# Substitutions in a nanobody against an acyl carrier protein

Target, the acyl carrier protein of Roseateles sp. DAIF2: MPMVDSFFSQRLCAFIAEAFLGDGSRVQRDTRLLELNILDSAALFDVVDFVRQEFGVQIPIGDIHPQHFASVAQLEALVMRLNPLEKIA

Starting binder, a 124-residue nanobody (VHH): QVQLQESGGGLEQAGDSLRLSCAASGLTPSTIALGWFRQAPGKEREFVAYITLRTGSTYYTNSVKGRFTISRDNAKNTVYLQMNSLKPEDTAVYYCARLVNVLRMDSAEGYDYWGQGTQVTVSS

Predicted structure:
């Protein structure tokens, strides 16, 4: 399958860019958020709250670990794991 | 078993308002969102709006933003689509559906358990 940004990834990239980078900055699915200091420990909870508020997904406290927030792609993978789809059908 | 029943469709004049209802039963507490879609004759089903059931967050396709409002009544397990300033291009069968793929909240592939649909016709 071609790599097409999901609705989730597009909205999350936009949020991170606006909340932590300011005017004109862009975040992509594979941007290294922790290595580039775009997110720090406190920002992880802002991202968790955004995901809960905007998508209705509560990330359990035990899954709030920096490696899941290293990129939007990593967070997308966590959310997909927490809410498995299509295998039920 | 999940069941979604749309109602409230009808014939309206351009500029008028109409409220659609989606009565839901059998939803689990883990259900994230319900969405409204519409299908005009000869067209593919298109996303209209969704609402997240726990947090009440809403999202709208651009062509209806500012005119349509999605809401939920928790006591009745019912989701509504208030359609104001109706246009002939809003003519379609409107469907309610349950989200199953949180990554695809704005497309039909992200939803299952579709209702039967309710016809909305807007004459000029």
């Amino acid at each position: 399958m071609p790599m097409v940004d999901s609705f989730f990834s597009q909205r999350l990239c936009a949020f991170i860019a606006e909340a932590f980078l300011g005017d004109g900055s862009r975040v992509q699915r594979d941007t290294r958020l922790l290595e580039l200091n775009i997110l720090d420990s406190a920002a992880l909870f802002d991202v968790v709250d955004f995901v809960r508020q905007e998508f209705g997904v509560q990330i359990p406290i035990g899954d709030i670990h920096p490696q899941h927030f290293a990129s939007v792609a990593q967070l997308e993978a966590l959310v997909m794991r927490l809410n498995p789809l299509e295998k039920i059908a | 078993q999940v069941q979604l029943q749309e109602s409230g469709g009808g014939l309206e004049q351009a500029g008028d308002s109409l409220r659609l209802s989606c009565a839901a039963s059998g939803l689990t507490p883990s259900t994230i969102a319900l969405g409204w879609f519409r299908q005009a004759p000869g067209k593919e089903r298109e996303f209209v709006a969704y609402i997240t059931l726990r947090t009440g967050s809403t999202y709208y396709t651009n062509s209806v933003k500012g005119r349509f409002t999605i809401s939920r009544d928790n006591a009745k397990n019912t989701v509504y689509l208030q359609m104001n300033s109706l246009k002939p291009e809003d003519t379609a069968v409107y469907y309610c559906a349950r989200l199953v793929n949180v990554l695809r909240m704005d497309s039909a592939e992200g939803y299952d358990y579709w209702g039967q649909g309710t016809q909305v016709t807007v004459s000029s």

The site combined the target's helical residues F7, F8, R11, R52 to F55, E76, V79 and M80 with loop residues including G56, V57, N83, L85 and E86. At the start, the binder's CDR2 lay against target F7, R11 and the stretch from Q53 to Q58, while CDR3 covered a largely hydrophobic surface.

All structures and binding effects described here were computed, not measured. Numbering runs sequentially along each chain and follows no antibody scheme. Each candidate was built from, and compared with, the best design so far, called the template.

## 1. S57Q

The predicted effect of S57Q was reduced target engagement relative to the template. In CDR2, S57 had rested against target E54 and hydrogen-bonded to it. Glutamine touched target Q53 and E54 but made no such bond. Binder Y50 also lost its hydrogen bond to target R11, and binder T55 lost its hold on Q53, suggesting that the longer side chain unsettled its neighbours.

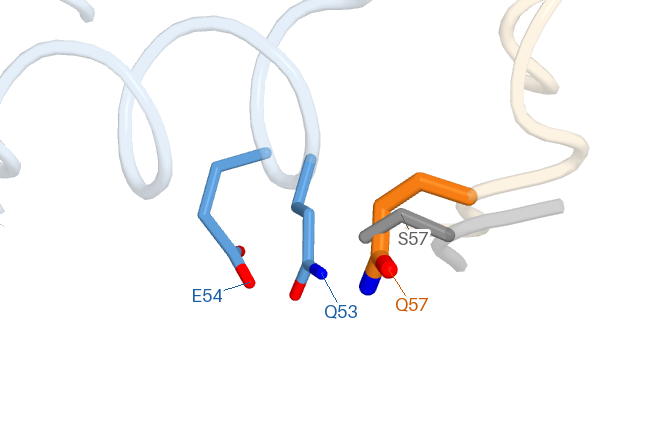
S57Q beside target Q53 and E54, with the old side chain in gray, the new one in orange and target residues in blue. These views use one predicted model apiece and draw its polar contacts as dashes; the text follows the consensus of the predictions, so the two can differ.

## 2. R54N

Against the template, the R54N candidate was predicted to bind tighter. This CDR2 arginine had hydrogen-bonded to target Q58. Asparagine instead settled against target G56 and bonded to its backbone, while binder Y50 gained a hydrogen bond to the backbone of target E54. Glycine leaves the main chain accessible, which probably suited a short amide. R54N was carried forward.

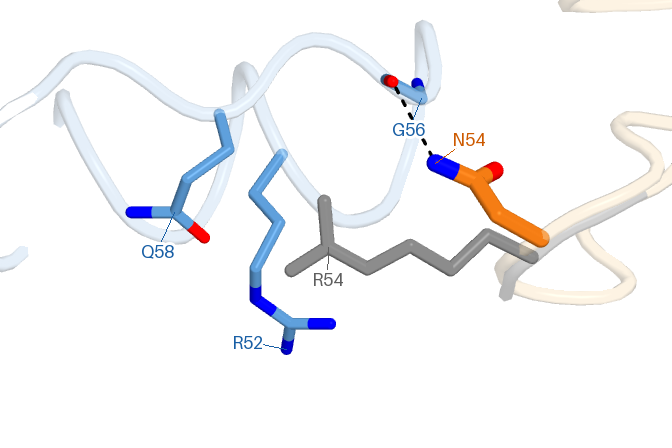
R54N with target R52, G56 and Q58.

## 3. T52N

The T52N candidate was modelled as a far weaker binder than the template. T52, in CDR2, had packed against target F55. With asparagine, the binder could not be placed reliably, leaving no new contacts to interpret. Trading threonine's methyl-bearing branch for a polar amide may have been a poor match for the aromatic ring.

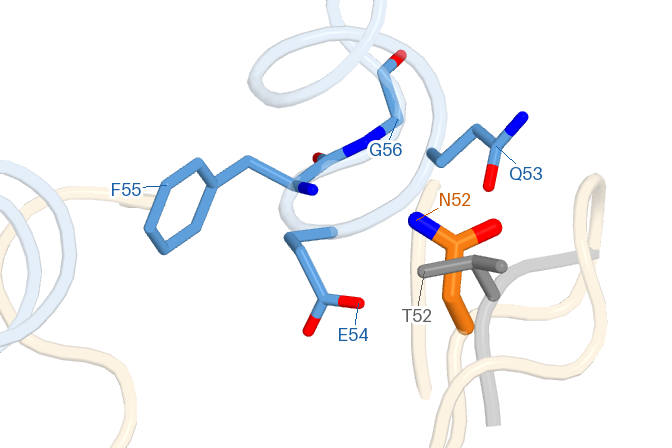
T52N with target Q53, E54, F55 and G56.

## 4. Y50D

Y50D sharply reduced computed target engagement relative to the template. This CDR2 tyrosine had lain against target F7 and hydrogen-bonded to target R11 and the E54 backbone. The candidate yielded no dependable binding geometry. Aspartate can pair with arginine in principle, but here it probably lacked both the reach and a ring to cover F7.

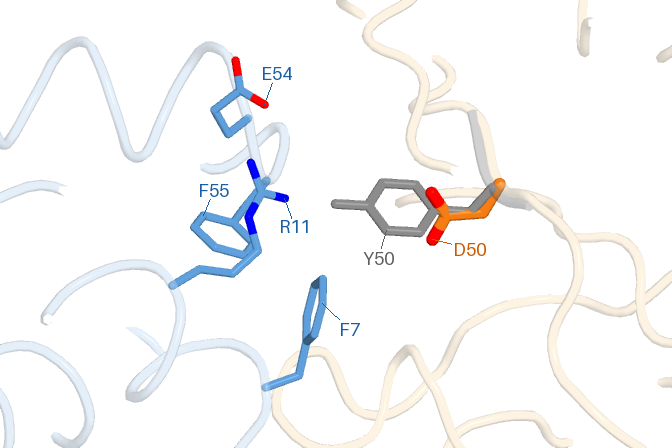
The Y50D candidate laid onto the template's pose, with target F7, R11, E54 and F55.

## 5. Y59R

Compared with the template, the Y59R candidate was expected to bind more weakly. Y59, in CDR2, had leaned on target F7 and R11. Arginine kept those contacts but brought its positive charge close to R11, a likely source of repulsion. The hydrogen bonds from binder Y50 to target R11 and from binder S57 to target E54 also disappeared.

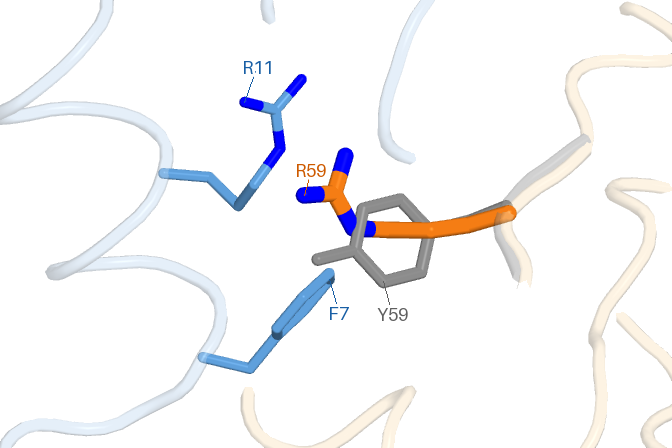
Y59R with target F7 and R11.

## 6. Y59V

The Y59V candidate was a weaker predicted binder than the template. Valine only grazed target F7, R11 and E54, and the same hydrogen bonds were lost as with arginine. New packing of binder T52 on target G56 and binder V100 on target E86 did not compensate. Since a neutral replacement also fell short, charge alone could not explain this position. The tyrosine ring probably helped organize the surrounding polar contacts.

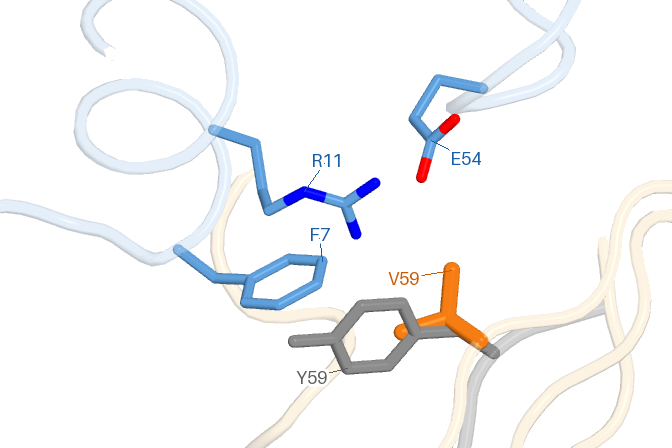
Y59V with target F7, R11 and E54.

## 7. D106F

The modelled effect of D106F was much poorer engagement than the template's. D106, in CDR3, had sat against target F7, and the candidate gave no trustworthy pose to explain the loss. Although phenylalanine can stack with another ring, binder Y50, Y59 and M105 already surrounded F7 and may have left too little room.

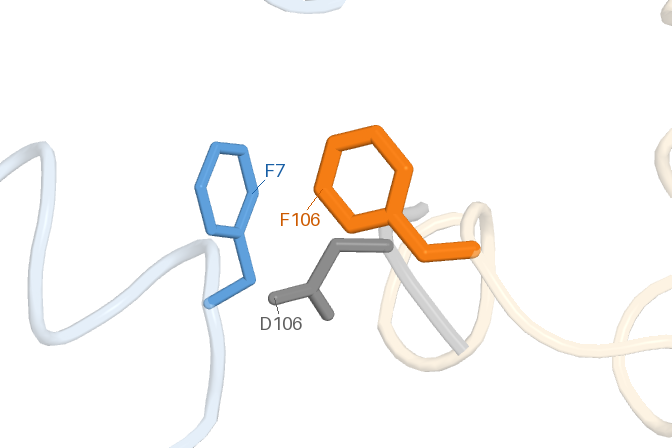
D106F with target F7.

## 8. L103F

Set against the template, the L103F candidate was predicted to bind less tightly. L103, in CDR3, had nestled against target F8, E76 and M80, with its backbone hydrogen-bonded to those of target F7 and F8. Phenylalanine retained all of this and also reached target M3 and V79. The contacts therefore did not explain the decline, though a rigid ring may have fitted less comfortably.

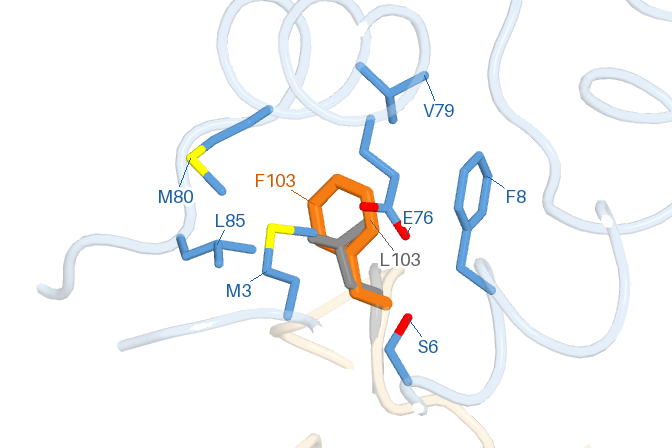
L103F with target residues including M3, F8, E76, V79 and M80.

## 9. L103V

The L103V candidate was computed to be a weaker binder than the template. Valine preserved leucine's backbone bonds and packing partners and added target S6. Elsewhere, binder R104 lost contact with S6, and binder I32 met target G56. With both a larger and a smaller hydrophobic residue disfavored, the site appeared to prefer leucine's particular length and shape.

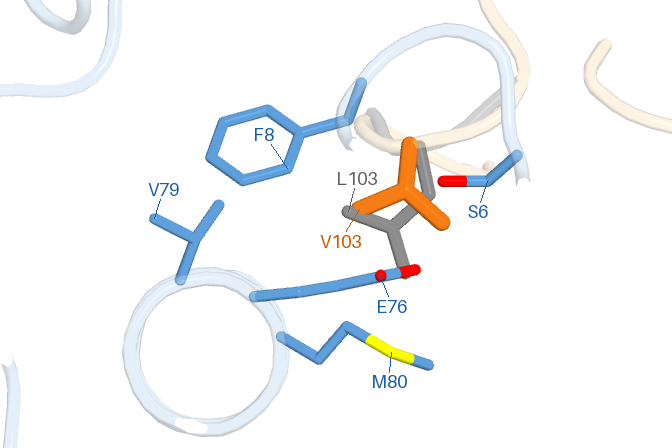
L103V with target S6, F8, E76, V79 and M80.

## 10. N101Q

N101Q lowered predicted engagement relative to the template. N101, in CDR3, had packed against target L85, whereas glutamine merely brushed target M80. The amide chemistry was unchanged, so the extra methylene probably carried the side chain out of its resting place.

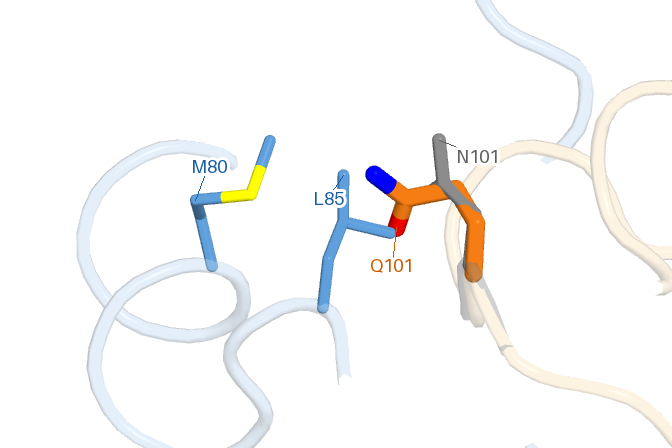
N101Q with target M80 and L85.

## 11. I32Y

Versus the template, the I32Y candidate was expected to bind far more weakly. I32, in CDR1, had contacted target N83. Tyrosine kept that contact, added a hydrogen bond to N83 and reached target G56. These apparent gains left the outcome unexplained. Fitting a bulky ring between the target's loops may have cost more than the new bond returned.

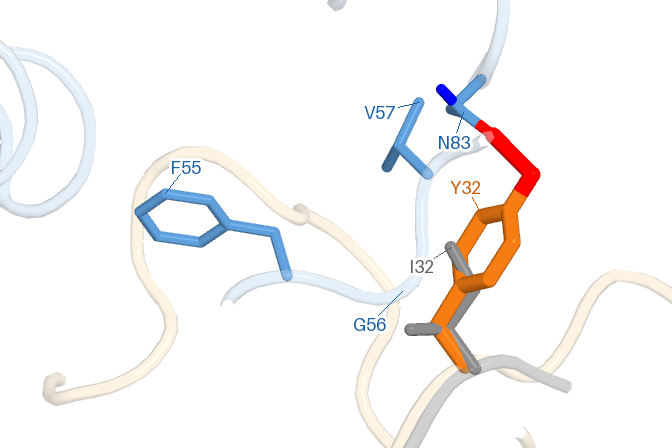
I32Y with target F55, G56, V57 and N83.

## 12. V100H

The V100H candidate was about the same as the template in predicted binding. V100, in CDR3, had only skimmed target L85 and E86. Histidine made fuller contact with them, while binder R104 came away from target S6. The changes may have offset each other, or this peripheral position may have mattered little. The template kept valine.

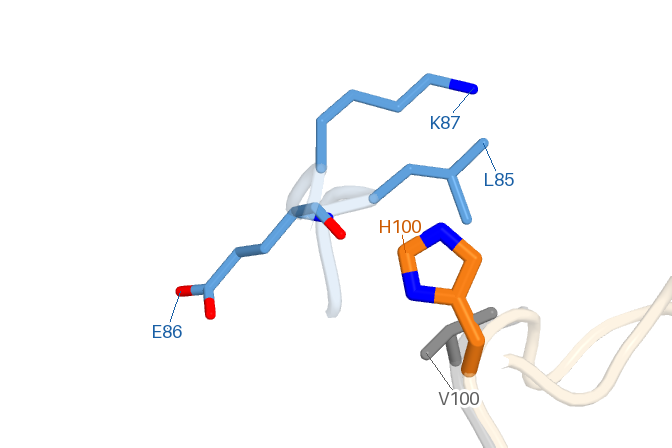
V100H with target L85, E86 and K87.

## 13. Y50I

The computed effect of Y50I was a large drop in engagement relative to the template. No reliable arrangement of the complex emerged. Isoleucine was hydrophobic, but had neither the flat ring that had met target F7 nor the hydroxyl for bonding to target R11 and the E54 backbone. Nonpolar character alone appeared insufficient here.

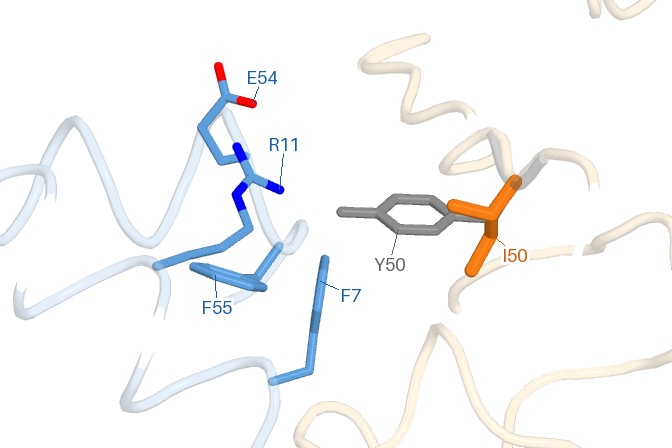
The Y50I candidate laid onto the template's pose, with target F7, R11, E54 and F55.

## 14. D112A

Relative to the template, the D112A candidate was predicted to bind more tightly. Neither residue at this CDR3 position touched the target consistently, so direct contacts offered no explanation. Removing a negative charge might have eased repulsion from acidic target residues such as E86, or altered the loop's preferred shape. D112A joined R54N in the template.

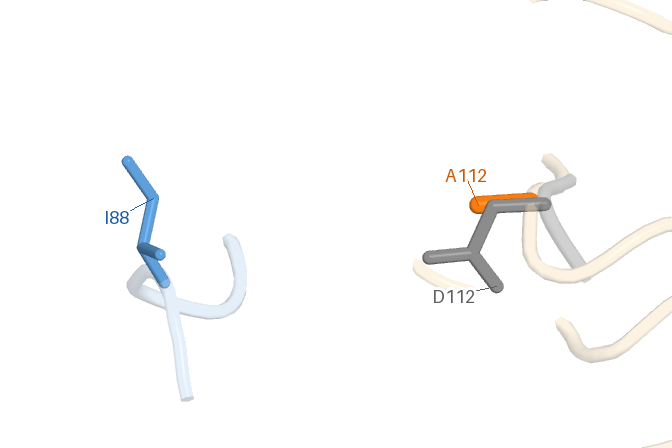
D112A with target I88.

## 15. T55Q

The T55Q candidate was modelled as roughly equal to the template in binding. T55, in CDR2, had touched target Q53 and hydrogen-bonded to its backbone. Glutamine moved its packing and bonding to target R52, and binder S57 took up a bond to the Q53 backbone. Binder I32 and T52 gained contact with target G56, while T52 left target F55. This looked like an even exchange, and threonine was retained.

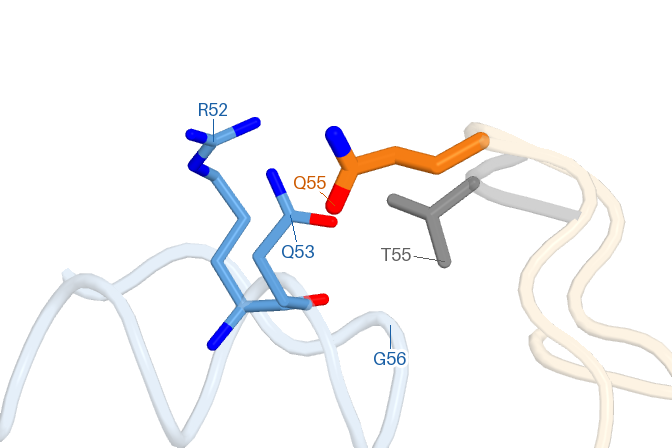
T55Q with target R52, Q53 and G56.

## 16. Y50L

Y50L greatly reduced predicted engagement relative to the template. In this template, Y50 packed against target F7 and hydrogen-bonded to target R11. Leucine made no lasting contact, and the binder shifted. Binder I32 met target F55, binder F47 met target F7, and binder T55 bonded to target E54. Meanwhile, binder T52 left target F55, and binder N54 lost its grip on target G56. The tyrosine thus seemed to help hold CDR2 in register.

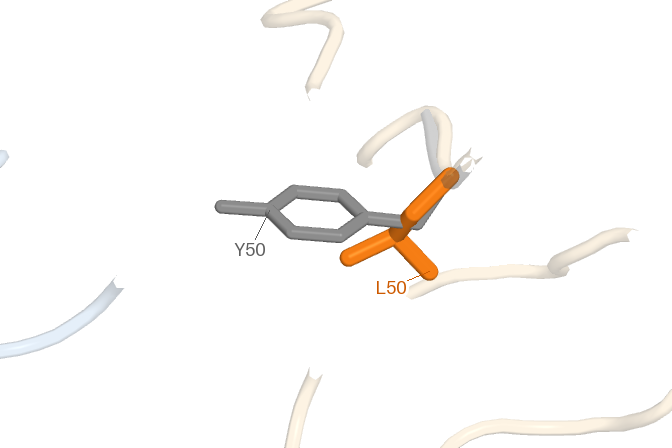
Y50L with the old binder laid onto the new pose and no target residue near enough to be drawn.

## 17. Y50D

Tried again on the template that now carried D112A, Y50D was predicted to bind far more weakly. Aspartate kept no stable contact in place of tyrosine's interactions with target F7 and R11, and binder Y59 also lost its packing against R11. The loss on both backgrounds supported the inference that a short acidic side chain could not stand in for the ring and its hydroxyl.

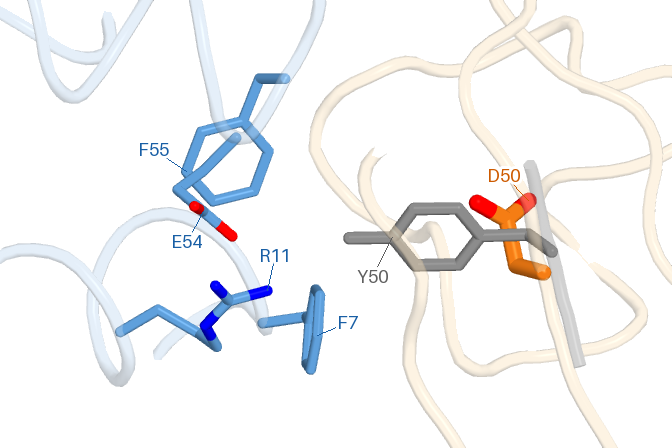
Y50D with target F7, R11, E54 and F55.

## The final design

The best design overall carried R54N and D112A: QVQLQESGGGLEQAGDSLRLSCAASGLTPSTIALGWFRQAPGKEREFVAYITLNTGSTYYTNSVKGRFTISRDNAKNTVYLQMNSLKPEDTAVYYCARLVNVLRMDSAEGYAYWGQGTQVTVSS

It was predicted to bind far better than the starting nanobody, and its interface was modelled with confidence. Alongside the central CDR2 and CDR3 contacts, target E86 formed a salt bridge with binder R98 and a hydrogen bond with binder Y113. Neither interaction could be traced to a particular substitution.

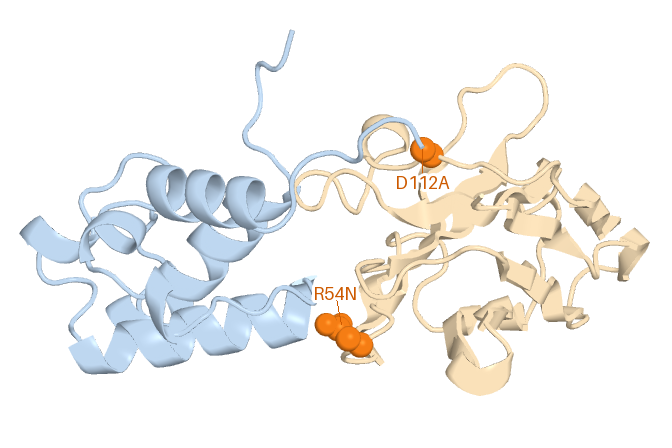
The whole final complex, with the target in pale blue, the binder in pale orange and the side chains from R54N and D112A as orange spheres.

## What this target wants from a binder

The predictions favored tyrosines at binder positions 50 and 59, facing target F7 and R11. Y50 supplied a ring for packing and a hydroxyl for hydrogen bonding, and its acidic and aliphatic replacements all brought large predicted losses. Position 59 did better with its ring than with a small side chain or a positive charge beside R11. Along target Q53 to G56, the models preferred compact polar residues in CDR2: T52 against F55, N54 at the G56 backbone and S57 beside E54. Binder position 55 tolerated either threonine or glutamine.

In CDR3, the favored arrangement placed L103 against target F8, E76 and M80, with its backbone paired to the target's. Binder N101 met target L85, and binder D106 met target F7. Hydrophobic V102 and M105 of the binder covered target V57, F55 and F7, though neither was varied. Binder position 100 accepted valine or histidine, and alanine was preferred to aspartate at 112 despite making no steady contact.

The predictions argued against aromatic bulk at binder positions 32, 103 and 106, against shortening L103, and against an amide at 52 or the longer glutamine at 57 and 101. Added contacts alone were a poor guide, and the models appeared to favor side chains sized to preserve the packing and hydrogen bonds around them.